# A helical minibinder against aspartate carbamoyltransferase

The starting design was a 69-residue minibinder that laid two helices against its target, a sequence from a Pseudomonadota aspartate carbamoyltransferase.

Target: MSQTTHVFERTPDGGVQKVVLKDGADPAQLRLVRQHLQDIGDQFAKGDFSGPETIHGHDMPGLEALRQAKPGEMSVKYADLQNGAQLQFIASRPELIHALHSWIGAQLGDHGKDAVEGHSAHHHSMH

Starting design: SEEEKKREKLKRLLERMYRRYADEAENFSDEEFENFLYALMEILGGAGNPVMRELIREAVEERRKRKKR

Computed backbone of the complex, before any changes:
Amino acid sequence: MSQTTHVFERTPDGGVQKVVLKDGADPAQLRLVRQHLQDIGDQFAKGDFSGPETIHGHDMPGLEALRQAKPGEMSVKYADLQNGAQLQFIASRPELIHALHSWIGAQLGDHGKDAVEGHSAHHHSMH
Amino acid sequence: SEEEKKREKLKRLLERMYRRYADEAENFSDEEFENFLYALMEILGGAGNPVMRELIREAVEERRKRKKR
């Protein structure tokens, strides 16, 4: 009974993961969704991808490279959205950007209809 | 078996996430609690996993039993 939509977008320098509450979703979840995404962002910024690894298995595309990123090579930035939250991933090397793109592709495959791919170059406006 | 080990790892992950937010989830209805667990797992990419769906239902039932005490 998902009350959230997940948006994954590949960008030229990394990617974006957004979580947005669906119409009619319980407002009480907004605060917890934001809090959880902040916690996940902090884990990822430290190179801790154990949560996704447990769920997807050791074969998760891109995960090994992401875990091995050196300080300064990848940043993970949290931001509130009006009805949700996002993580922005920015990487300094093509190999890490590719790893982020592979990671996002795997996420889209796993979420089925409760996830969509964002294409800022292909969309008119999401405002 | 390997499947039982994977299931136990998923269960521990779910319980760890729940405990992280336990105070704020304490007063959730059964439906709110179920929706919350789905949101946690969707952020990590696990909501489509059939085993995770079973574990979420079990967690909701276990919570109901605790609240009756």
């Amino acid at each position: 009974m998902s009350q959230t939509t997940h948006v994954f977008e590949r960008t030229p320098d990394g990617g974006v993961q957004k979580v947005v509450l669906k119409d009619g979703a319980d407002p009480a979840q907004l605060r917890l969704v934001r809090q959880h995404l902040q916690d996940i962002g902090d884990q990822f910024a430290k190179g801790d991808f154990s949560g996704p690894e447990t769920i997807h298995g050791h074969d998760m595309p891109g995960l090994e490279a992401l875990r091995q990123a050196k300080p300064g090579e990848m940043s993970v930035k949290y931001a509130d959205l009006q009805n949700g939250a996002q993580l922005q991933f920015i990487a300094s090397r093509p190999e890490l950007i590719h790893a982020l793109h592979s990671w996002i592709g795997a996420q889209l495959g796993d979420h089925g209809k409760d996830a969509v791919e964002g294409h800022s170059a292909h969309h008119h406006s999401m405002h | 078996s390997e499947e039982e080990k994977k299931r136990e790892k998923l269960k521990r992950l779910l319980e760890r996430m729940y405990r992280r937010y336990a105070d704020e989830a304490e007063n959730f209805s059964d439906e709110e609690f179920e929706n919350f667990l789905y949101a946690l797992m969707e952020i990590l990419g696990g909501a489509g996993n059939p085993v995770m769906r079973e574990l979420i239902r079990e967690a909701v039932e276990e919570r109901r039993k605790r609240k009756k005490r």

On the binder's first helix, Leu10 and Leu13 covered the target's Thr54 and Ile55, while Arg20 and Tyr21 engaged the target's Asp39. The second helix ran along the target's His36 and reached its N-terminal strand. All structures and outcomes described here were computed, and no affinity was measured.

## The tip of the second helix

The first mutant combined I43V and G45N. The binder's Ile43 had packed against the target's His6, Val19, His36 and Leu37, and Gly45 had grazed the region around the target's His56. Predicted affinity was essentially unchanged, and the starting design remained the current lead. Val43 traded the target's His6 and Val19 for Ile40, and Asn45 hydrogen-bonded to its Gln107 backbone and His111, without net benefit.

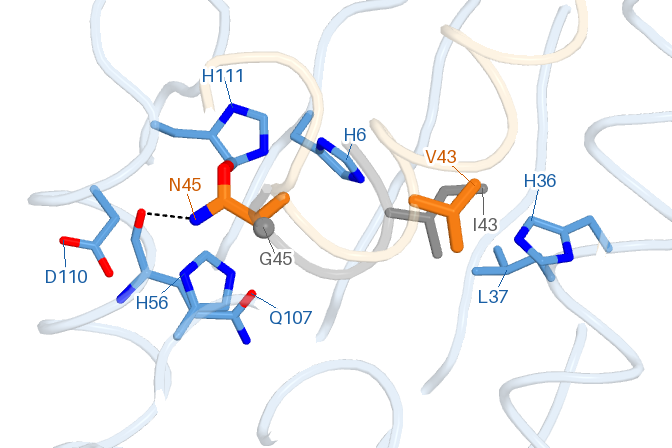
I43V and G45N near the target's His36, His56 and His111, with old side chains gray, new ones orange and target residues blue. Here and below, any dashes link polar atoms that lie close in one sampled model; only those that persist from model to model count as bonds in the text.

## The first helix and the connecting loop

L10D and F28W replaced a leucine lying on the target's Thr54 and Ile55 and a phenylalanine lying on its Leu32. The mutant came out behind in the prediction and was dropped. It had no reliable pose; a charge on a nonpolar patch or an oversized ring could each have been responsible.

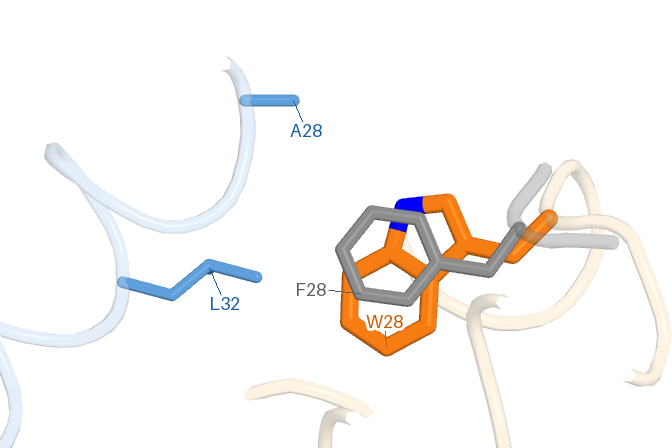
F28W beside the target's Ala28 and Leu32.

L13A, E24Q and E32Y were tried together. The binder's Leu13 had covered the target's Gly51, Thr54 and Ile55, Glu24 had paired with the target's Arg31, and Glu32 had sat near the target's like-charged Asp26. Predicted affinity fell, and the lead was retained. Again the binder could not be placed with confidence, possibly because packing and a salt bridge were removed at once.

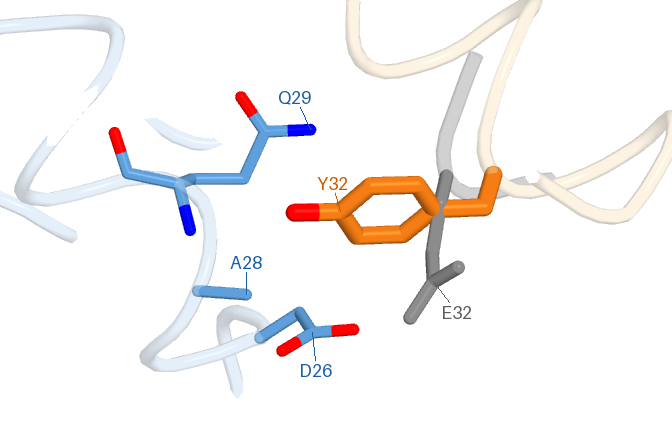
E32Y near the target's Asp26, Ala28 and Gln29.

## Around the target's His6, Asp110 and His111

G48A added a methyl group at a loop position with no persistent target contact. The modelled interface held level, and the replacement was not kept. Ala48 merely brushed the target's Asp110, probably too lightly to matter.

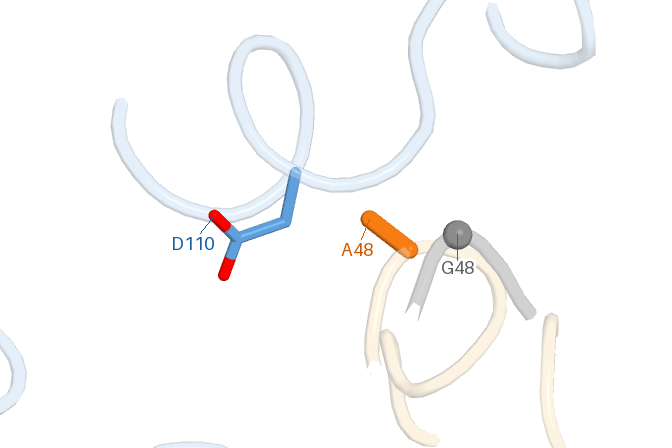
G48A beside the target's Asp110.

E42G removed a side chain that had hydrogen-bonded to the target's Ser2, Thr4 and His6. Predicted affinity rose sharply, and this mutant became the current lead. Gly42 made only glancing contacts, but the binder's Tyr21, Phe36 and Ala39 gained packing on the target's Leu32, Val33 and Thr4, respectively. The glutamate may have propped the helix away from the surface, at a cost its hydrogen bonds did not repay.

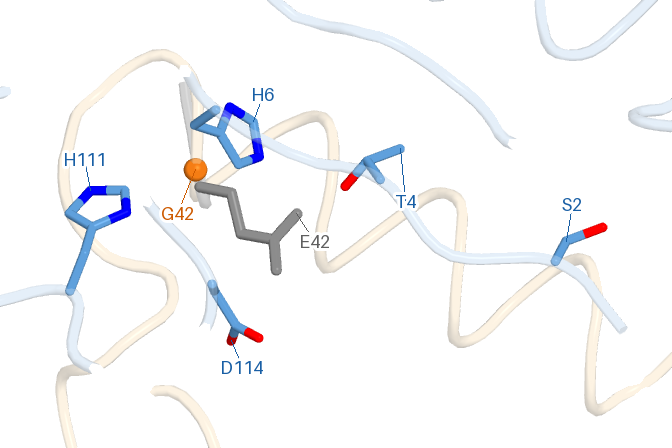
E42G with the target's Ser2, Thr4, His6 and His111.

## Along the target's Leu32, His36 and Ile55

E24M replaced a glutamate that now simply rested on the target's Leu32. The modelled interface deteriorated, so the glutamate stayed. Met24 reached both Leu32 and Gln35 of the target, but the binder's Phe28 lost its packing on Gln29 and Leu32, which perhaps outweighed the gain.

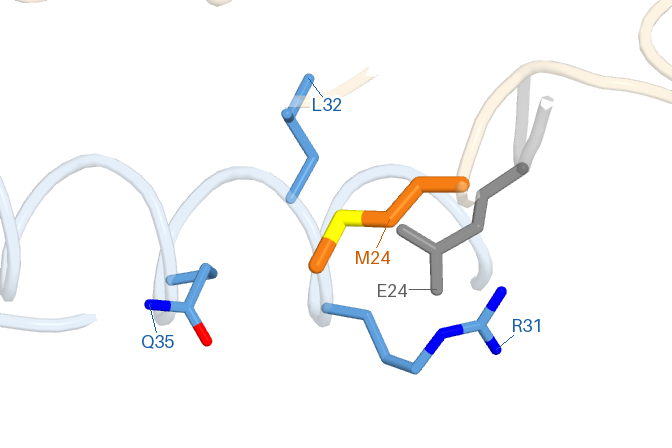
E24M with the target's Arg31, Leu32 and Gln35.

L10R was paired with I43V. The binder's Leu10 had lain on the target's Thr54 and Ile55, and Ile43 on its Val19, His36, Leu37 and Ile40. Predicted affinity decreased, and neither was adopted. Arg10 kept the packing and hydrogen-bonded to the target's Ile55 backbone, while Val43 lost the target's Val19. Since valine was tolerated earlier, the charge at position 10 was the likelier liability.

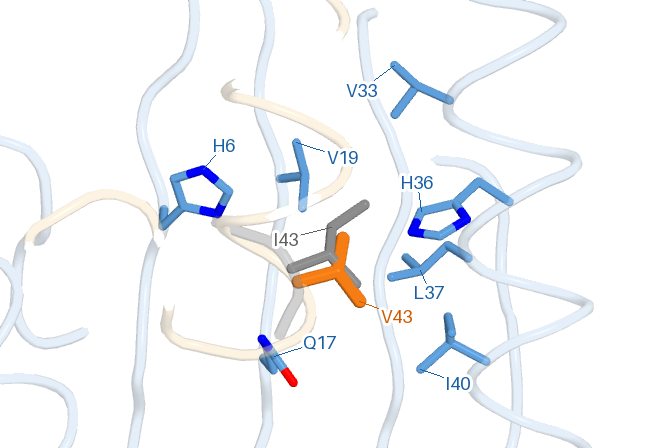
I43V among the target's Val19, His36, Leu37 and Ile40.

M41Y and G42T enlarged two residues that had only skimmed the target, Met41 at its Ile55 and Gly42 around its His6 and His111. This mutant came out behind in the prediction and was set aside. Both new side chains packed against those neighbours, but the binder's Arg53 lost a salt bridge to the target's Asp114. Restoring bulk at position 42 may have brought back crowding, although the tyrosine could also have contributed.

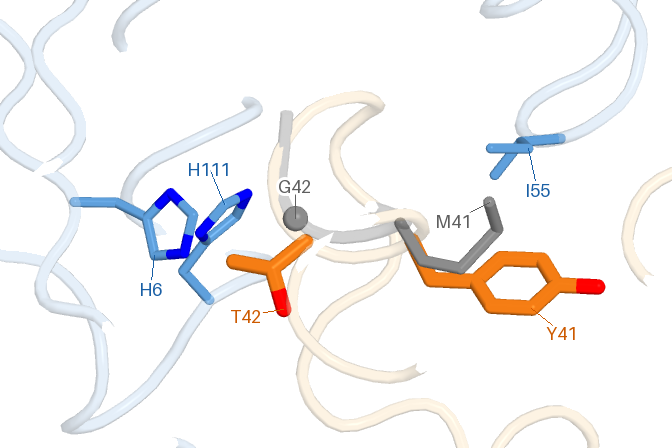
G42T and M41Y near the target's His6, Ile55 and His111.

Y21W and F28P altered two aromatic residues. The binder's Tyr21 had packed on the target's Leu32, Gln35 and His36, hydrogen-bonding to the histidine, and Phe28 had covered the target's Ala28, Gln29 and Leu32. Predicted affinity fell steeply, leaving the lead in place. Trp21 retained only the Leu32 contact, and Pro28 made no lasting one. Much of the cover over this target helix was gone, a plausible cause.

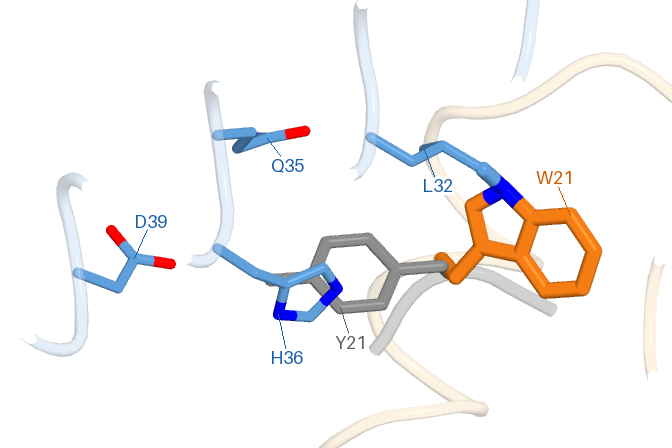
Y21W with the target's Leu32, Gln35, His36 and Asp39.

## The target's N-terminal strand and adjacent helix

N35S shortened a residue that lay against the target's Gln3. Predicted affinity hardly moved, and the lead stood. Ser35 preserved the contact, suggesting that the amide was dispensable.

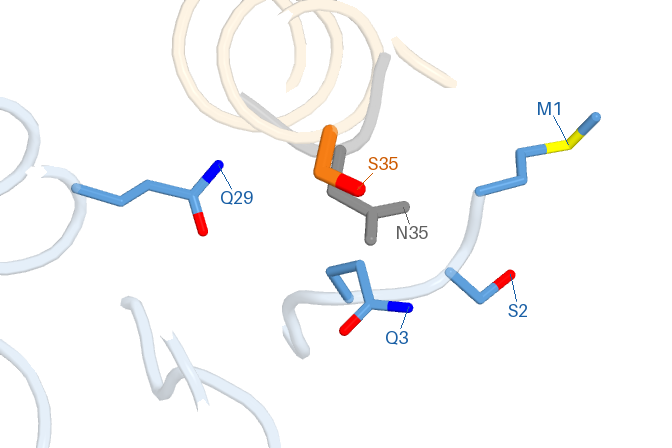
N35S near the target's Met1, Ser2 and Gln3.

The next mutant carried E24M, D30V and A39M. The binder's Glu24 had touched the target's Leu32, Ala39 had touched its Thr4, and Asp30 had no regular partner. It tied with the lead in the prediction and was not carried forward. Met24 added the target's Arg31, Val30 stayed clear, and Met39 reached the target's Leu32, Val33 and His36. A gain at position 39 may have offset a cost at 24.

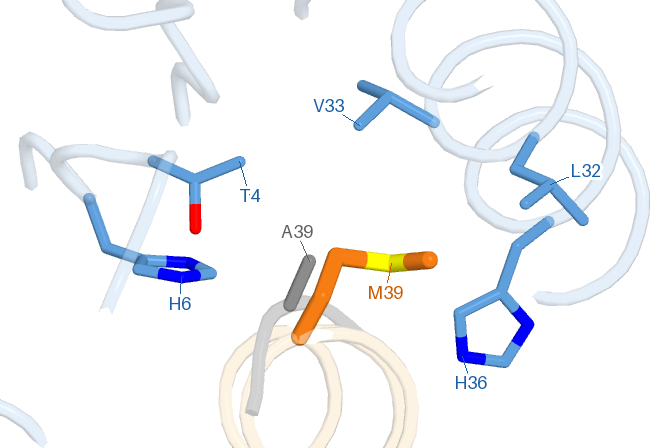
A39M with the target's Thr4, Leu32, Val33 and His36.

E31R and A39V changed a glutamate away from the interface and the alanine on the target's Thr4. The modelled interface deteriorated, and both were discarded. Arg31 scarcely reached the target's Met1, Val39 still packed only on Thr4, and the binder's Phe36 lost the target's Val33. Valine, branched close to the backbone, perhaps added bulk without useful reach.

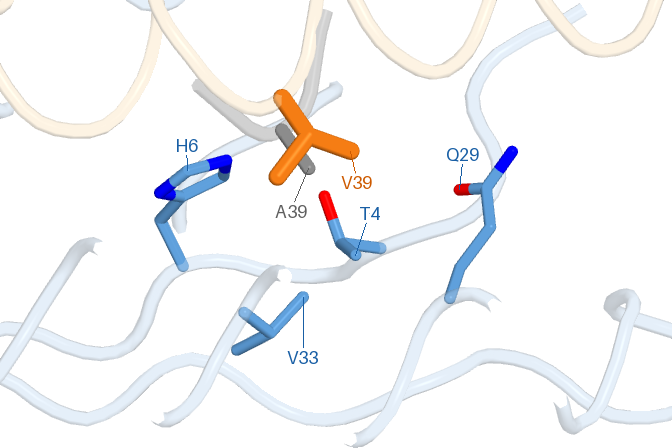
A39V near the target's Thr4, His6 and Val33.

A39M was then combined with I43V, again replacing the alanine on the target's Thr4 and the isoleucine on its Val19, His36, Leu37 and Ile40. Predicted affinity increased, making this the current lead. Met39 spanned the target's Met1, Thr4, Val33 and His36, while Val43 gave up only Val19. The flexible methionine probably filled space between strand and helix, though neither replacement was tested alone.

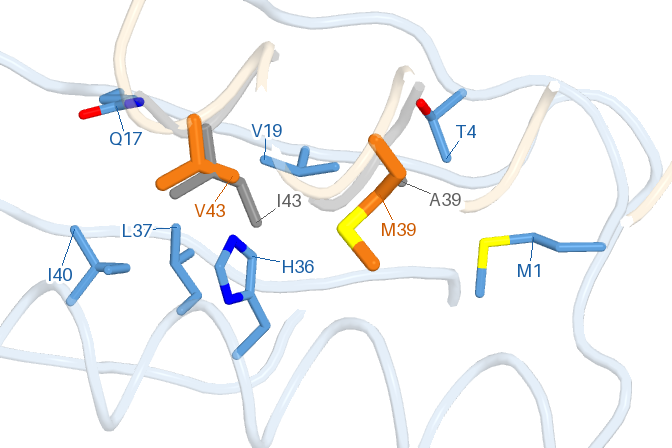
I43V and A39M with the target's Met1, Thr4, His36 and Leu37.

N35L, F36R and L40I followed. The binder's Asn35 had hydrogen-bonded to the target's Met1 backbone, Phe36 had packed on its Met1 and Leu32, and Leu40 on its His36. The mutant came out far behind in the prediction and was abandoned. Leu35 lost the hydrogen bond, Ile40 kept the leucine's contacts, and Arg36 formed a salt bridge with the target's Asp26. That ion pair may have been poor compensation for placing a charge against the target's Leu32.

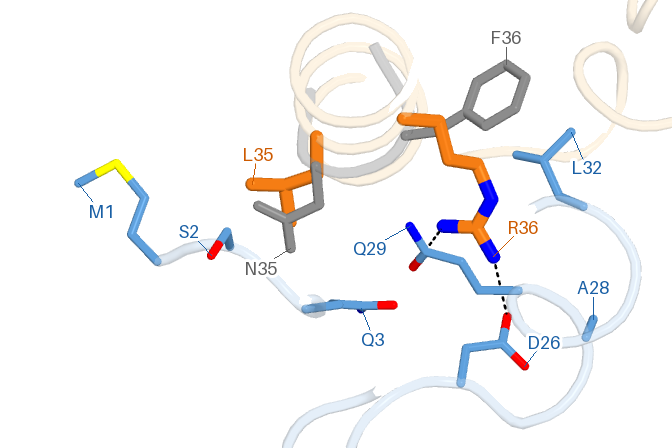
N35L and F36R near the target's Met1, Gln3, Asp26 and Leu32.

## The patch around the target's Gly51

L13M and L44Y replaced two leucines that had shared the target's Gly51 and Ile55, with Leu44 also touching its Ile40. Predicted affinity decreased markedly, and both leucines stayed. Met13 reproduced the old contacts, while Tyr44 added the target's Phe44 and Pro52 and hydrogen bonds to its Gln43 and His56. These contacts did not explain the loss; the ring may have been too large for the site.

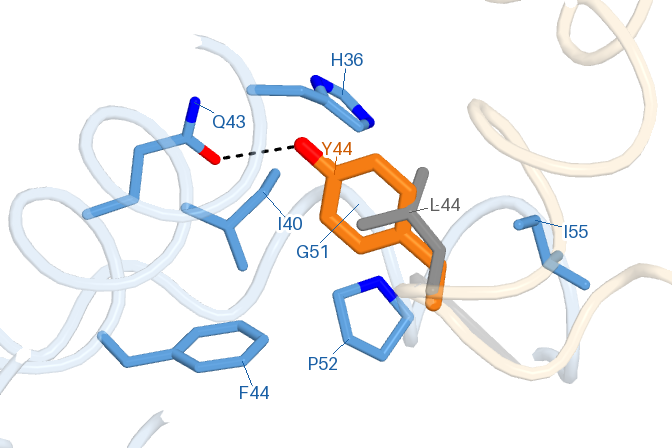
L44Y among the target's Ile40, Gln43, Phe44, Pro52 and Ile55.

## The face around the target's Leu32

E24M was tried alone on the current lead, where Glu24 still rested on the target's Leu32. Predicted affinity fell, and the replacement was rejected. Met24 added the target's Arg31, but the binder's Phe28 and Glu32 lost contacts with the target's Met1, and Glu32 approached the like-charged Asp26. This shift may have cost more than the methionine supplied.

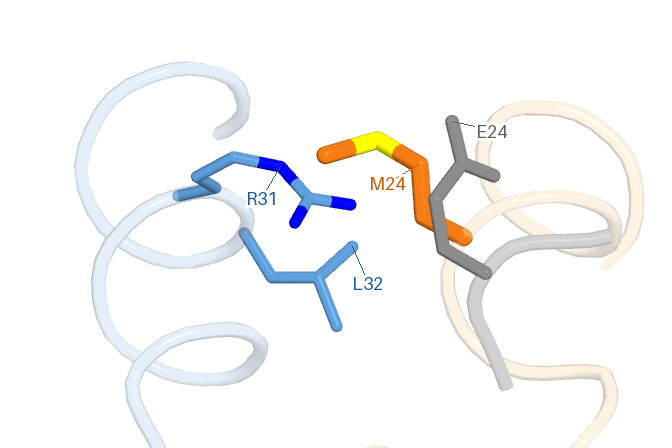
E24M beside the target's Arg31 and Leu32.

Another mutant joined E24M to A25M and N35S. Besides the binder's Glu24 on the target's Leu32, this changed Ala25, which had no stable contact, and Asn35, which lay along the target's first three residues. The modelled interface improved, and the mutant became the current lead. Both methionines packed on the target's Leu32, and Ser35 hydrogen-bonded to its Gln3 backbone. Given the earlier results with E24M and N35S alone, Met25 may have completed a nonpolar cluster, but its contribution was not isolated.

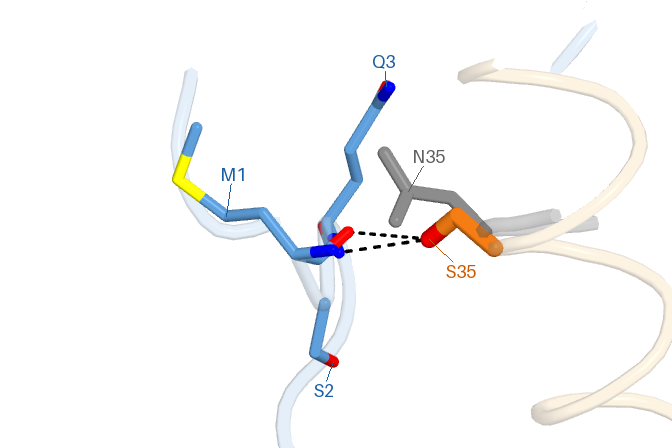
N35S beside the target's Met1, Ser2 and Gln3.

E26K, F28L and F36M were made together. The binder's Glu26 had no settled partner, Phe28 had covered the target's Ala28, Gln29 and Leu32, and Phe36 had reached its Gln3, Thr4, Leu21, Gln29 and Leu32. Predicted affinity stayed about level, and the lead was kept. Lys26 remained uninvolved, Leu28 made only faint contact, and Met36 retained Gln29 and Leu32. The neighbouring methionines perhaps made the rings less necessary.

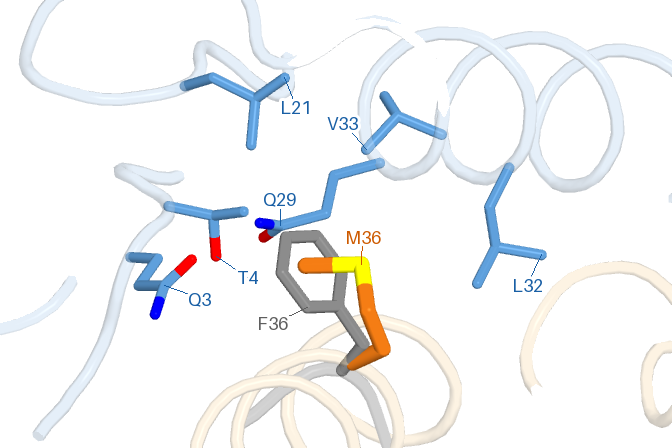
F36M with the target's Thr4, Leu21, Gln29 and Leu32.

## What the target asks of a binder

The best design carried E24M, A25M, N35S, A39M, E42G and I43V. It came out far ahead of the starting design in the prediction, with a confidently modelled interface.

Final design: SEEEKKREKLKRLLERMYRRYADMMENFSDEEFESFLYMLMGVLGGAGNPVMRELIREAVEERRKRKKR

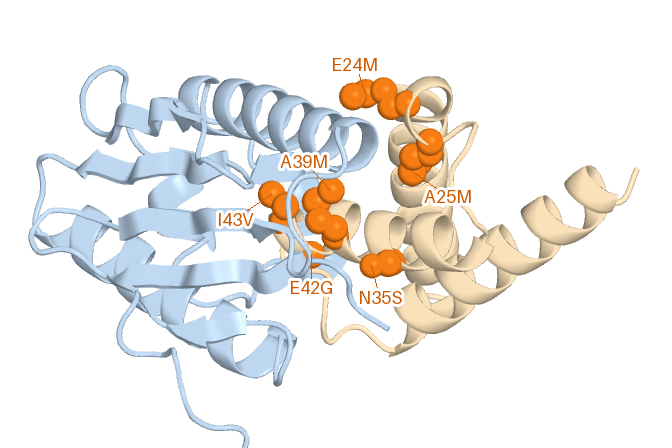
The final complex, with the target pale blue, the binder pale orange and the side chains that differ from the start as orange spheres.

The predictions favored nonpolar cover over two target surfaces. The binder's leucines 10, 13 and 44 enclosed the target's Ile55, while its Tyr21, Met24, Met25, Phe28, Phe36, Met39 and Leu40 gathered around the target's Leu32 and His36. Tyr21 also supplied hydrogen bonds, and Arg20 paired with the target's Asp39. Along the target's N-terminal strand, the preferred arrangement was glycine at binder position 42, the largest single gain, with a long, flexible side chain at 39 and a compact aliphatic one at 43.

The predictions disfavored mutants with a charge at binder position 10 or 36, a larger ring at 21 or 44, or renewed bulk at 42, although these changes all came with other replacements. Methionine at 24 was favored only alongside Met25 and Ser35. Added hydrogen bonds and salt bridges were a poor guide to predicted affinity, which appeared to depend more on how well the helices were seated.